# A minibinder against a bacterial DUF7684 protein

A tryptophan on a β-strand marks this site, offering a binder both a broad ring to lean on and a backbone to pair with. It belongs to the target, a bacterial DUF7684 domain-containing protein. All structures and binding changes described here were predicted, not measured.

Target sequence: MQRVPTYLHLLPDGELPRWLANGPFRCVVIVQADVSPDWRSKLSAWMVDAGCLYMMAWGSECSRWDDAVDDANLARFDYGEIPEDKFVMTTWHEDASLVEVFWFAKELANHPSVALNDTLLLHVATNASAAEMLAAFENAKD

Starting minibinder, 63 residues: MKRKKKQVKFHKAGGAYSAIPTIEGIPDSLIKMENFESPEEFQLALFYLKRKFLNLPEEEEEQ

Backbone model:
């Protein structure tokens, strides 16, 4: 039985999360709204600081979210070499359904140096949809 | 300014998974899961390729 992911809803350009992880985690960033570049950078830095080691971006401008997390990871090491156990893997999923991304998160989003057992669903949208997102994640299969 | 842009685009084509790495200095080619013995080996290859790319020396680019 899969562990239940944490669902957090964020308003675009809104307050950053106050949630504190109990160790490293995967994050699926579900972007269903436009946000400012500065806010994207701040949330990306938050993800790295909170212990995310694998980020999967889906939705609006998802490749820019991939870039922003890469930059946040590099910034923590003064744009020098990132140690393997601190390297945040990122992917962006432009032509996939969200269910396919959830399957990817459950089955393929592994880190070679660190076991990732927890998943955060970080939903950037004007409206929350926790029940639908959690059900889709639970039911996702290849 | 910014370090090199690094991307791994994941997409599904005909029931297969592939990545199109946009990595300077490595040929633009479709890395396909079907060319690996398992999805896990595919994901490991992508991890190490991206980490190698991100750890390359800085270069300047316009967005």
């Amino acid at each position: 039985m899969q562990r239940v992911p944490t669902y957090l809803h964020l308003l675009p350009d809104g307050e950053l999360p106050r949630w504190l992880a109990n160790g490293p985690f995967r994050c699926v960033v579900i972007v269903q709204a436009d946000v400012s570049p500065d806010w994207r950078s701040k949330l990306s830095a938050w993800m790295v600081d909170a212990g995310c080691l694998y980020m999967m971006a889906w939705g609006s401008e998802c490749s820019r979210w991939d870039d922003a997390v890469d930059d946040a990871n590099l910034a923590r090491f003064d744009y020098g070499e990132i140690p393997e156990d601190k390297f945040v893997m990122t992917t962006w999923h432009e032509d996939a359904s969200l269910v396919e991304v959830f399957w990817f998160a459950k089955e393929l989003a592994n880190h070679p140096s660190v076991a990732l057992n927890d998943t955060l669903l970080l939903h950037v949208a004007t409206n929350a949809s926790a029940a639908e997102m959690l059900a889709a994640f639970e039911n996702a299969k290849d | 300014m910014k370090r090199k842009k690094k991307q791994v685009k994941f997409h599904k084509a005909g029931g297969a998974y592939s990545a199109i790495p946009t990595i300077e200095g490595i040929p633009d080619s479709l890395i396909k899961m079907e060319n690996f013995e398992s999805p896990e080996e595919f994901q490991l290859a992508l991890f190490y390729l991206k980490r190698k790319f991100l750890n390359l020396p800085e270069e300047e680019e316009e967005q």

The binder's first strand paired with target Trp92, while its helix lay across target Phe87, Met89 and Pro112 and reached an acidic loop bearing Glu81 and Glu84. Each variant was compared with the parent, the best design up to that point. All edits were to the binder.

## The helix face

The first variant combined Phe47Leu, Tyr48Phe and Arg51Glu. In the parent, Phe47 nestled among target Glu84, Phe87, Met89, His111 and Pro112, and Tyr48 hydrogen-bonded to Glu84. Binder Arg51 formed a salt bridge with target Glu81 and a hydrogen bond to the Ile82 backbone. Introducing these edits lowered predicted affinity. No reliable pose emerged, so any explanation is tentative, but a glutamate facing an acidic loop may have been repelled.

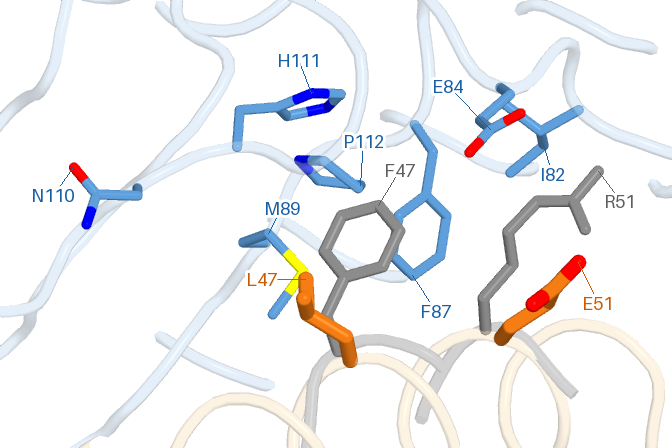
Phe47Leu and Arg51Glu near target Ile82, Glu84, Phe87 and Met89, with old side chains gray, new ones orange and target residues blue. Dashes in these pictures mark polar contacts in a single prediction; the text follows the consensus of the predictions, so the two can differ.

## The paired strand and the acidic loop

Lys9Tyr replaced a first-strand lysine that rested against target Trp92. This variant was predicted to bind about as well as the parent and was not kept. Tyrosine rested on the same ring, apparently offering little beyond what lysine's hydrocarbon stem supplied.

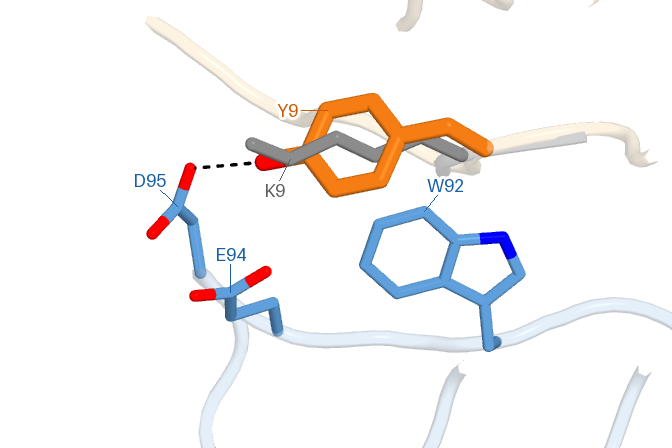
Lys9Tyr beside target Trp92, Glu94 and Asp95.

Val8Ile enlarged a strand residue that only grazed target Trp92. With this edit, binding was expected to be better, and the variant became the parent. Ile8 made a backbone hydrogen bond with Trp92, while binder Arg3 traded a bond to target Tyr79 for salt bridges with Asp67 and Asp71. Valine has the same backbone groups, so the extra carbon probably helped indirectly, by adjusting how the strand sat.

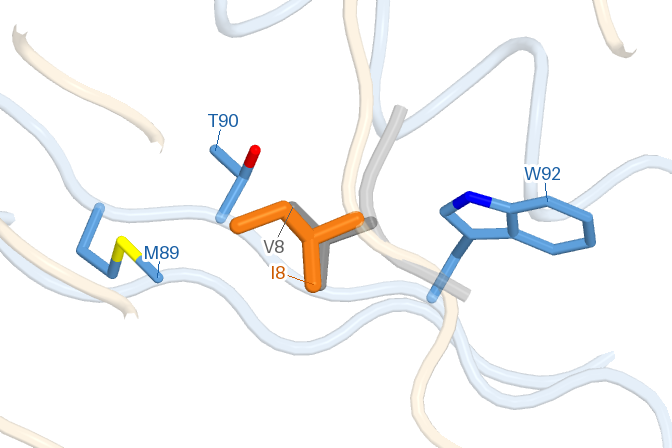
Val8Ile beside target Met89, Thr90 and Trp92.

Asn55Val changed a helix residue that lay against target Glu81 and hydrogen-bonded to the Ile82 backbone. Introducing it lowered computed affinity. Valine merely brushed the loop, and because its side chain cannot form hydrogen bonds, the lost link to Ile82 was the likely cost.

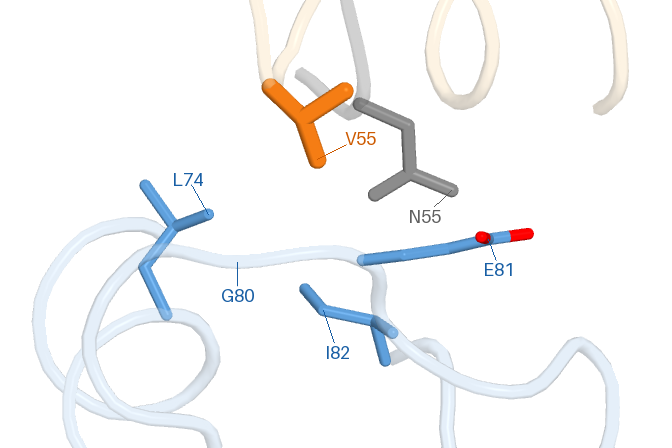
Asn55Val near target Gly80, Glu81 and Ile82.

## The hydrophobic patch beside the strand

Phe10Ile altered a strand residue that paired with the backbone of target Trp92 and touched His93, Phe104 and Leu108. The variant was a far better predicted binder than the parent and replaced it. Ile10 kept the pairing, His93 and Phe104, and reached Thr91 in place of Leu108. Binder Tyr17, on the second strand, now settled against target Phe104 and Leu108. Isoleucine branches at its β-carbon, a shape that favors strands, and its smaller size may have made room for Tyr17.

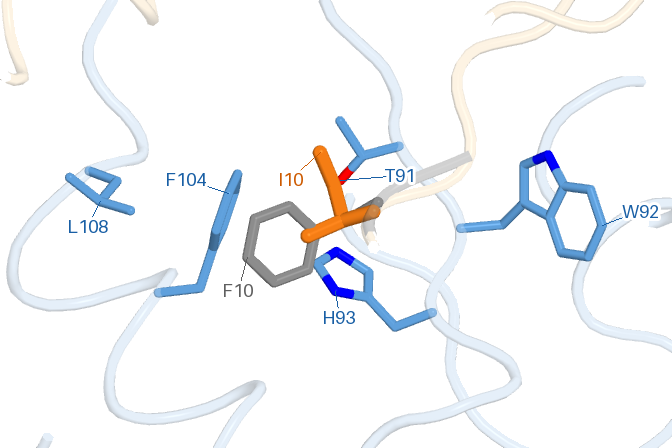
Phe10Ile among target Thr91, His93, Phe104 and Leu108.

Ile10Trp put a double ring where isoleucine had met target Thr91, His93 and Phe104. With this edit, binding was expected to be far poorer. Trp10 retained the backbone pairing but exchanged Thr91 for Leu108, and binder Tyr17 lost its new contacts. The arrangement resembled that with phenylalanine, suggesting that a large ring here kept Tyr17 off the patch.

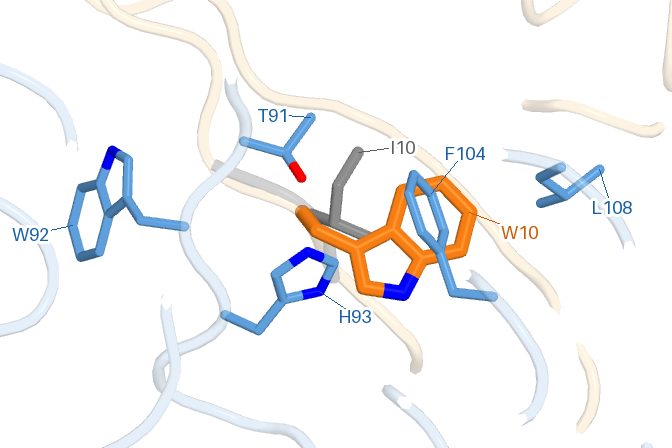
Ile10Trp among target Thr91, His93, Phe104 and Leu108.

## The target's acidic helix

Gln7Lys replaced a strand glutamine that hydrogen-bonded to target Asp66 and the Ser63 backbone and leaned on Trp92. Introducing it sharply lowered predicted affinity. Lysine kept the Ser63 bond and gained a salt bridge with Asp67, but lost the hydrogen bond to Asp66. A well-placed amide seemed to matter more than complementary charge.

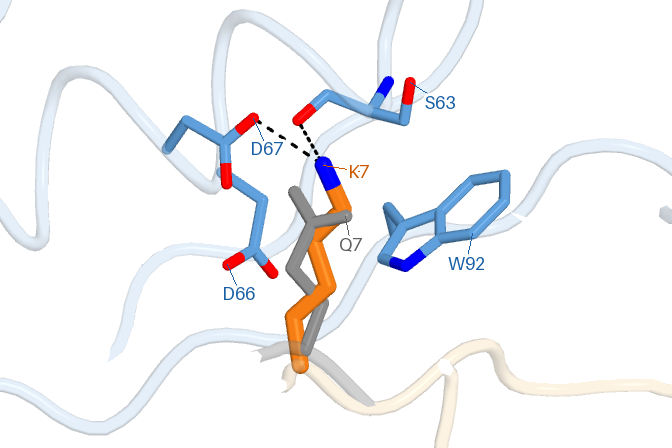
Gln7Lys beside target Ser63, Asp66, Asp67 and Trp92.

Gln7Arg exchanged the same glutamine, with its bonds to target Ser63 and Asp66, for a longer cation. This variant was a far worse binder than the parent in the prediction. Arginine made neither bond and only skimmed Asp67, perhaps because it was too long for the space glutamine occupied.

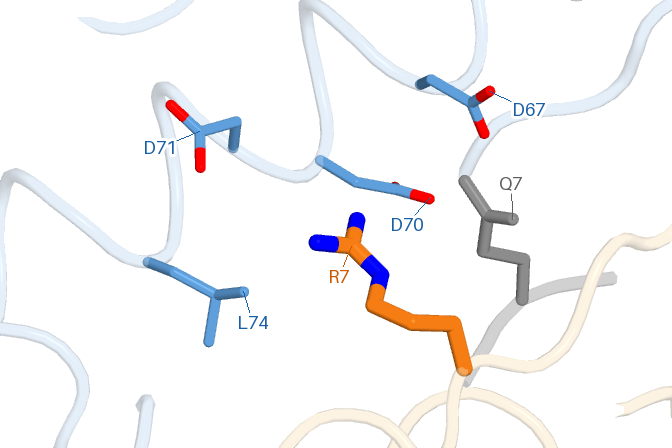
Gln7Arg near target Asp67, Asp70, Asp71 and Leu74, with the old binder laid onto the new pose.

## The rim and center of the interface

Pro21Trp, Thr22Ser and Leu44Lys came together. Pro21 and Thr22, on the second strand, had no lasting contact with the target, while Leu44, on the helix, touched target Pro112. With these edits, binding was expected to be better, and all three were carried forward. Trp21 and Ser22 also stayed clear of the target, and Lys44 scarcely reached Pro112. Elsewhere, binder Ile8 gained contact with target Thr91 and binder Gln43 bonded to the Leu108 backbone, though other contacts were lost. The contacts did not clearly explain the gain, and no single edit could be credited.

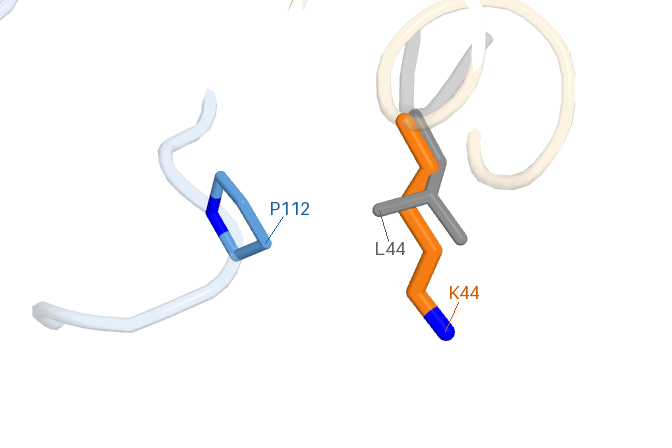
Leu44Lys beside target Pro112.

The next variant carried Ile8Leu, Gln43Phe and Tyr48Asn. Ile8 had paired with target Trp92, Gln43 had hydrogen-bonded to target Tyr54 and Leu108, and Tyr48 had bonded to target Glu84. Introducing the edits lowered modelled affinity. Leu8 still touched the target strand and Phe43 met Phe104 and Leu108, but Asn48 fell out of contact. All those hydrogen bonds disappeared, and nonpolar packing apparently did not repay them.

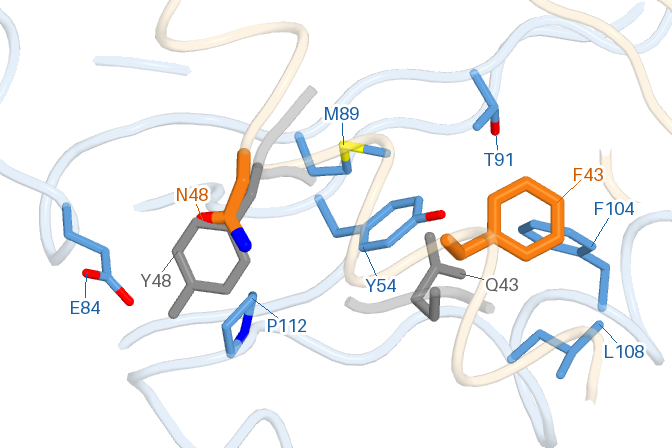
Gln43Phe and Tyr48Asn near target Tyr54, Glu84, Phe104, Leu108 and Pro112.

Lys5Trp, Lys9Trp and Phe47Tyr followed. Lys5 had touched target Asp67, Lys9 had met target Trp92 and Glu94, and Phe47 had occupied the patch around target Phe87 and Met89. The variant was a far worse predicted binder than the parent. Both tryptophans found contacts, and Tyr47 added a bond to the Glu84 backbone, but the salt bridges from binder Lys9 and Arg3 to Glu94 and Asp67, respectively, vanished. Lost positive charge or a crowded hydroxyl could have been responsible.

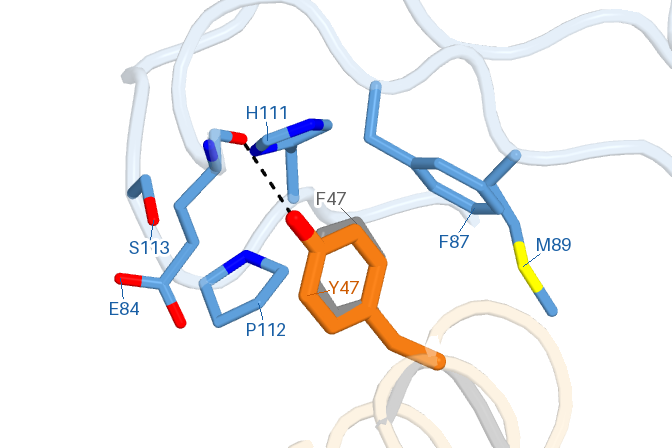
Phe47Tyr among target Glu84, Phe87, Met89, His111 and Pro112.

Lys12Arg changed a strand residue that formed a salt bridge with target Asp142. With this edit, binding was expected to be comparable, and the parent stayed. Arginine made the same bridge, suggesting that either cation would serve.

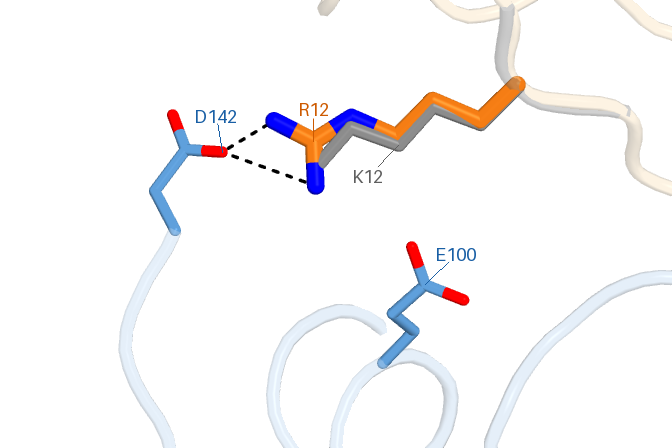
Lys12Arg near target Glu100 and Asp142.

## Polar contacts along the strand and helix

Gln7Arg, Ile8Leu and Arg51Val were combined. Gln7 had bonded to target Ser63 and Asp66, Ile8 had met target Thr91 and Trp92, and Arg51 had held target Glu81 and Ile82. Introducing the edits greatly lowered predicted affinity. Arg7 bridged to Asp67 instead, Leu8 kept its backbone pairing but lost Thr91, and Val51 touched only Phe87. Gln7Arg alone had been costly in an earlier parent, so the share of the other two was unclear.

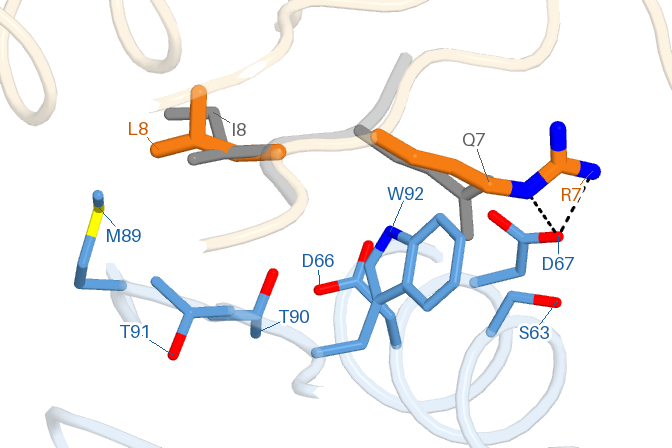
Ile8Leu and Gln7Arg near target Ser63, Asp66, Asp67, Thr91 and Trp92.

Asn55Tyr replaced the amide that bonded to the backbone of target Ile82. This variant was computed to be a worse binder than the parent. Tyrosine lay against Gly80 and Glu81 without making that bond. As with valine, the missing hydrogen bond offered the simplest explanation.

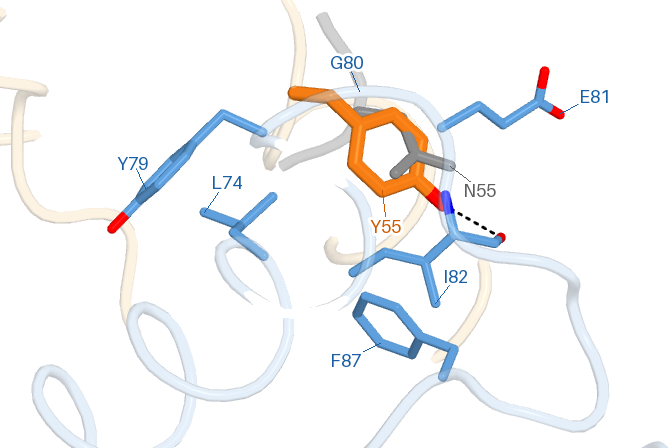
Asn55Tyr near target Gly80, Glu81 and Ile82.

Arg3Ala, Ile8Glu and Asn55Arg spanned the interface. Arg3 had bridged to target Asp67 and Asp71, Ile8 had lain along target Thr91 and Trp92, and Asn55 had bonded to target Ile82. With these edits, binding was expected to be far poorer. Glu8 preserved the strand contacts, but neither Ala3 nor Arg55 held onto the target. Losing both polar anchors probably hurt, as might adding negative charge near an acidic surface.

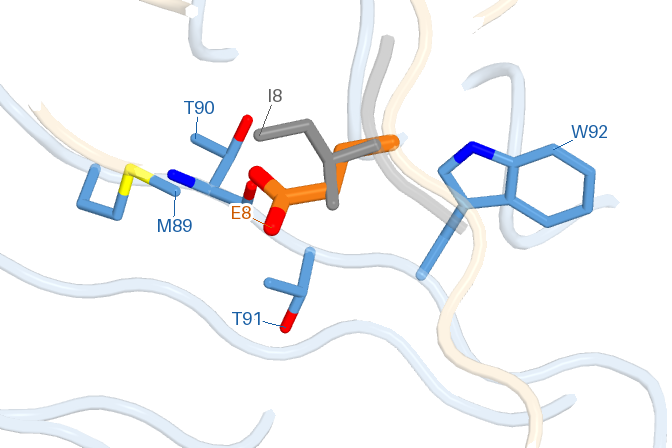
Ile8Glu beside target Met89, Thr90, Thr91 and Trp92.

Lys9Arg changed the lysine that rested on target Trp92 and bridged to Glu94. Introducing it left predicted affinity about the same, and the parent was retained. Arginine stayed on Trp92 without the salt bridge, which suggested that this bridge contributed little.

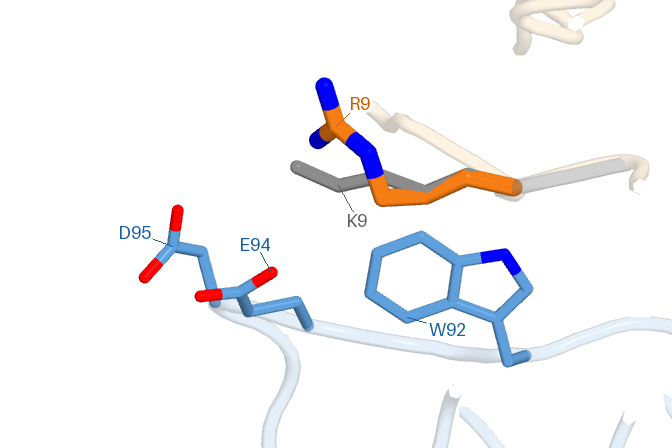
Lys9Arg beside target Trp92, Glu94 and Asp95.

Another variant joined Gln7Trp, Pro39Met and Tyr48His. Gln7 had bonded to target Ser63 and Asp66, Pro39 on the helix had grazed target Leu108, and Tyr48 had engaged target Glu84 and Pro112. It was a far worse predicted binder than the parent. Met39 made firmer contact with Leu108, but Trp7 found no stable partner, His48 hardly reached the target, and binder Arg3 lost its salt bridges. The polar losses probably outweighed the added packing.

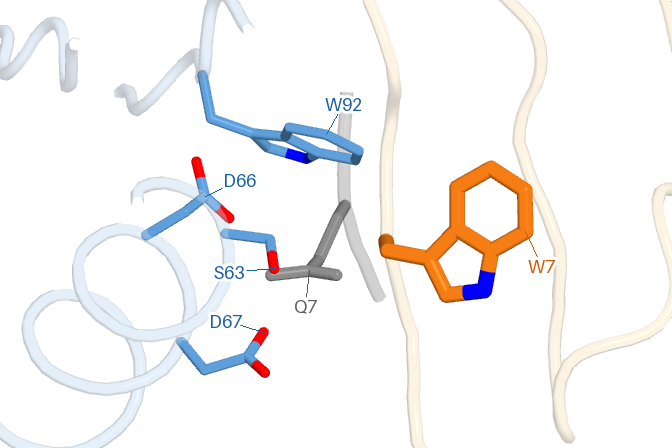
Gln7Trp near target Ser63, Asp66, Asp67 and Trp92.

Gln7Tyr, Tyr48Val and Arg51Ile replaced residues whose hydrogen-bond partners included target Asp66, Glu84 and Ile82, respectively. With these edits, binding was expected to be far poorer. Tyr7 leaned on Trp92, Val48 lost touch with the target, and Ile51 kept only its packing against Glu84 and Phe87. The combined loss of hydrogen bonds and salt bridges, again including those of binder Arg3, was the likely cause.

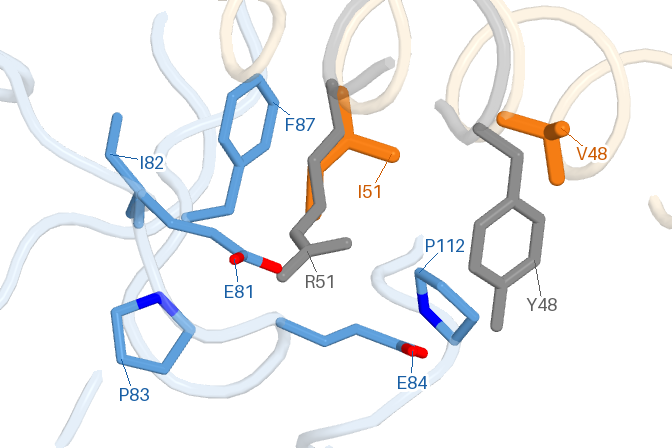
Arg51Ile and Tyr48Val near target Glu81, Ile82, Glu84, Phe87 and Pro112.

## The whole interface

The best design carried Val8Ile, Phe10Ile, Pro21Trp, Thr22Ser and Leu44Lys, and was predicted to bind far better than the start.

Final sequence: MKRKKKQIKIHKAGGAYSAIWSIEGIPDSLIKMENFESPEEFQKALFYLKRKFLNLPEEEEEQ

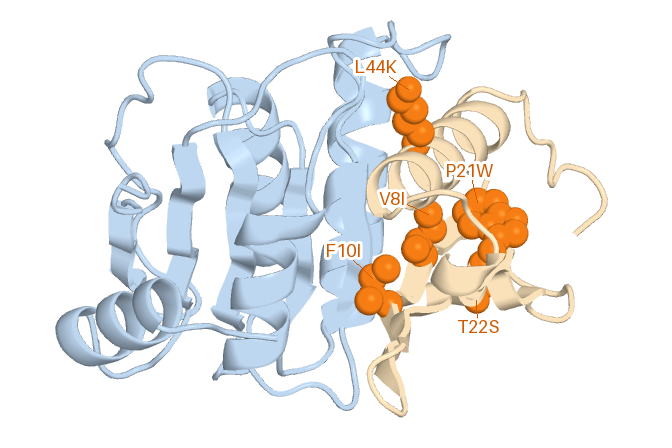
The final complex, with the target pale blue, the binder pale orange and side chains that differ from the start as orange spheres.

The predictions favored a binder strand paired with target Trp92, with isoleucine at binder positions 8 and 10 and room for Tyr17 to reach target Phe104 and Leu108. They also favored neutral amides at two places: Gln7 for target Ser63 and Asp66, and Asn55 for the backbone of target Ile82. Binder position 9 tolerated lysine, arginine or tyrosine, and position 12 either lysine or arginine.

Support for binder Phe47 on the nonpolar patch, Tyr48 and Arg51 at the acidic loop, Gln43 at target Tyr54 and Arg3 at the acidic helix was less direct, because they changed only in groups. Binder Lys50, which bridged to target Asp66 and Asp70, and Leu54, which lay on target Leu74 and Phe87, were never varied.

On these predictions, a binder should avoid large rings at position 10, long cations at position 7, and side chains that give up the hydrogen bonds to the acidic loop. Even on this acidic surface, the models favored well-placed polar groups over extra positive charge or bulk.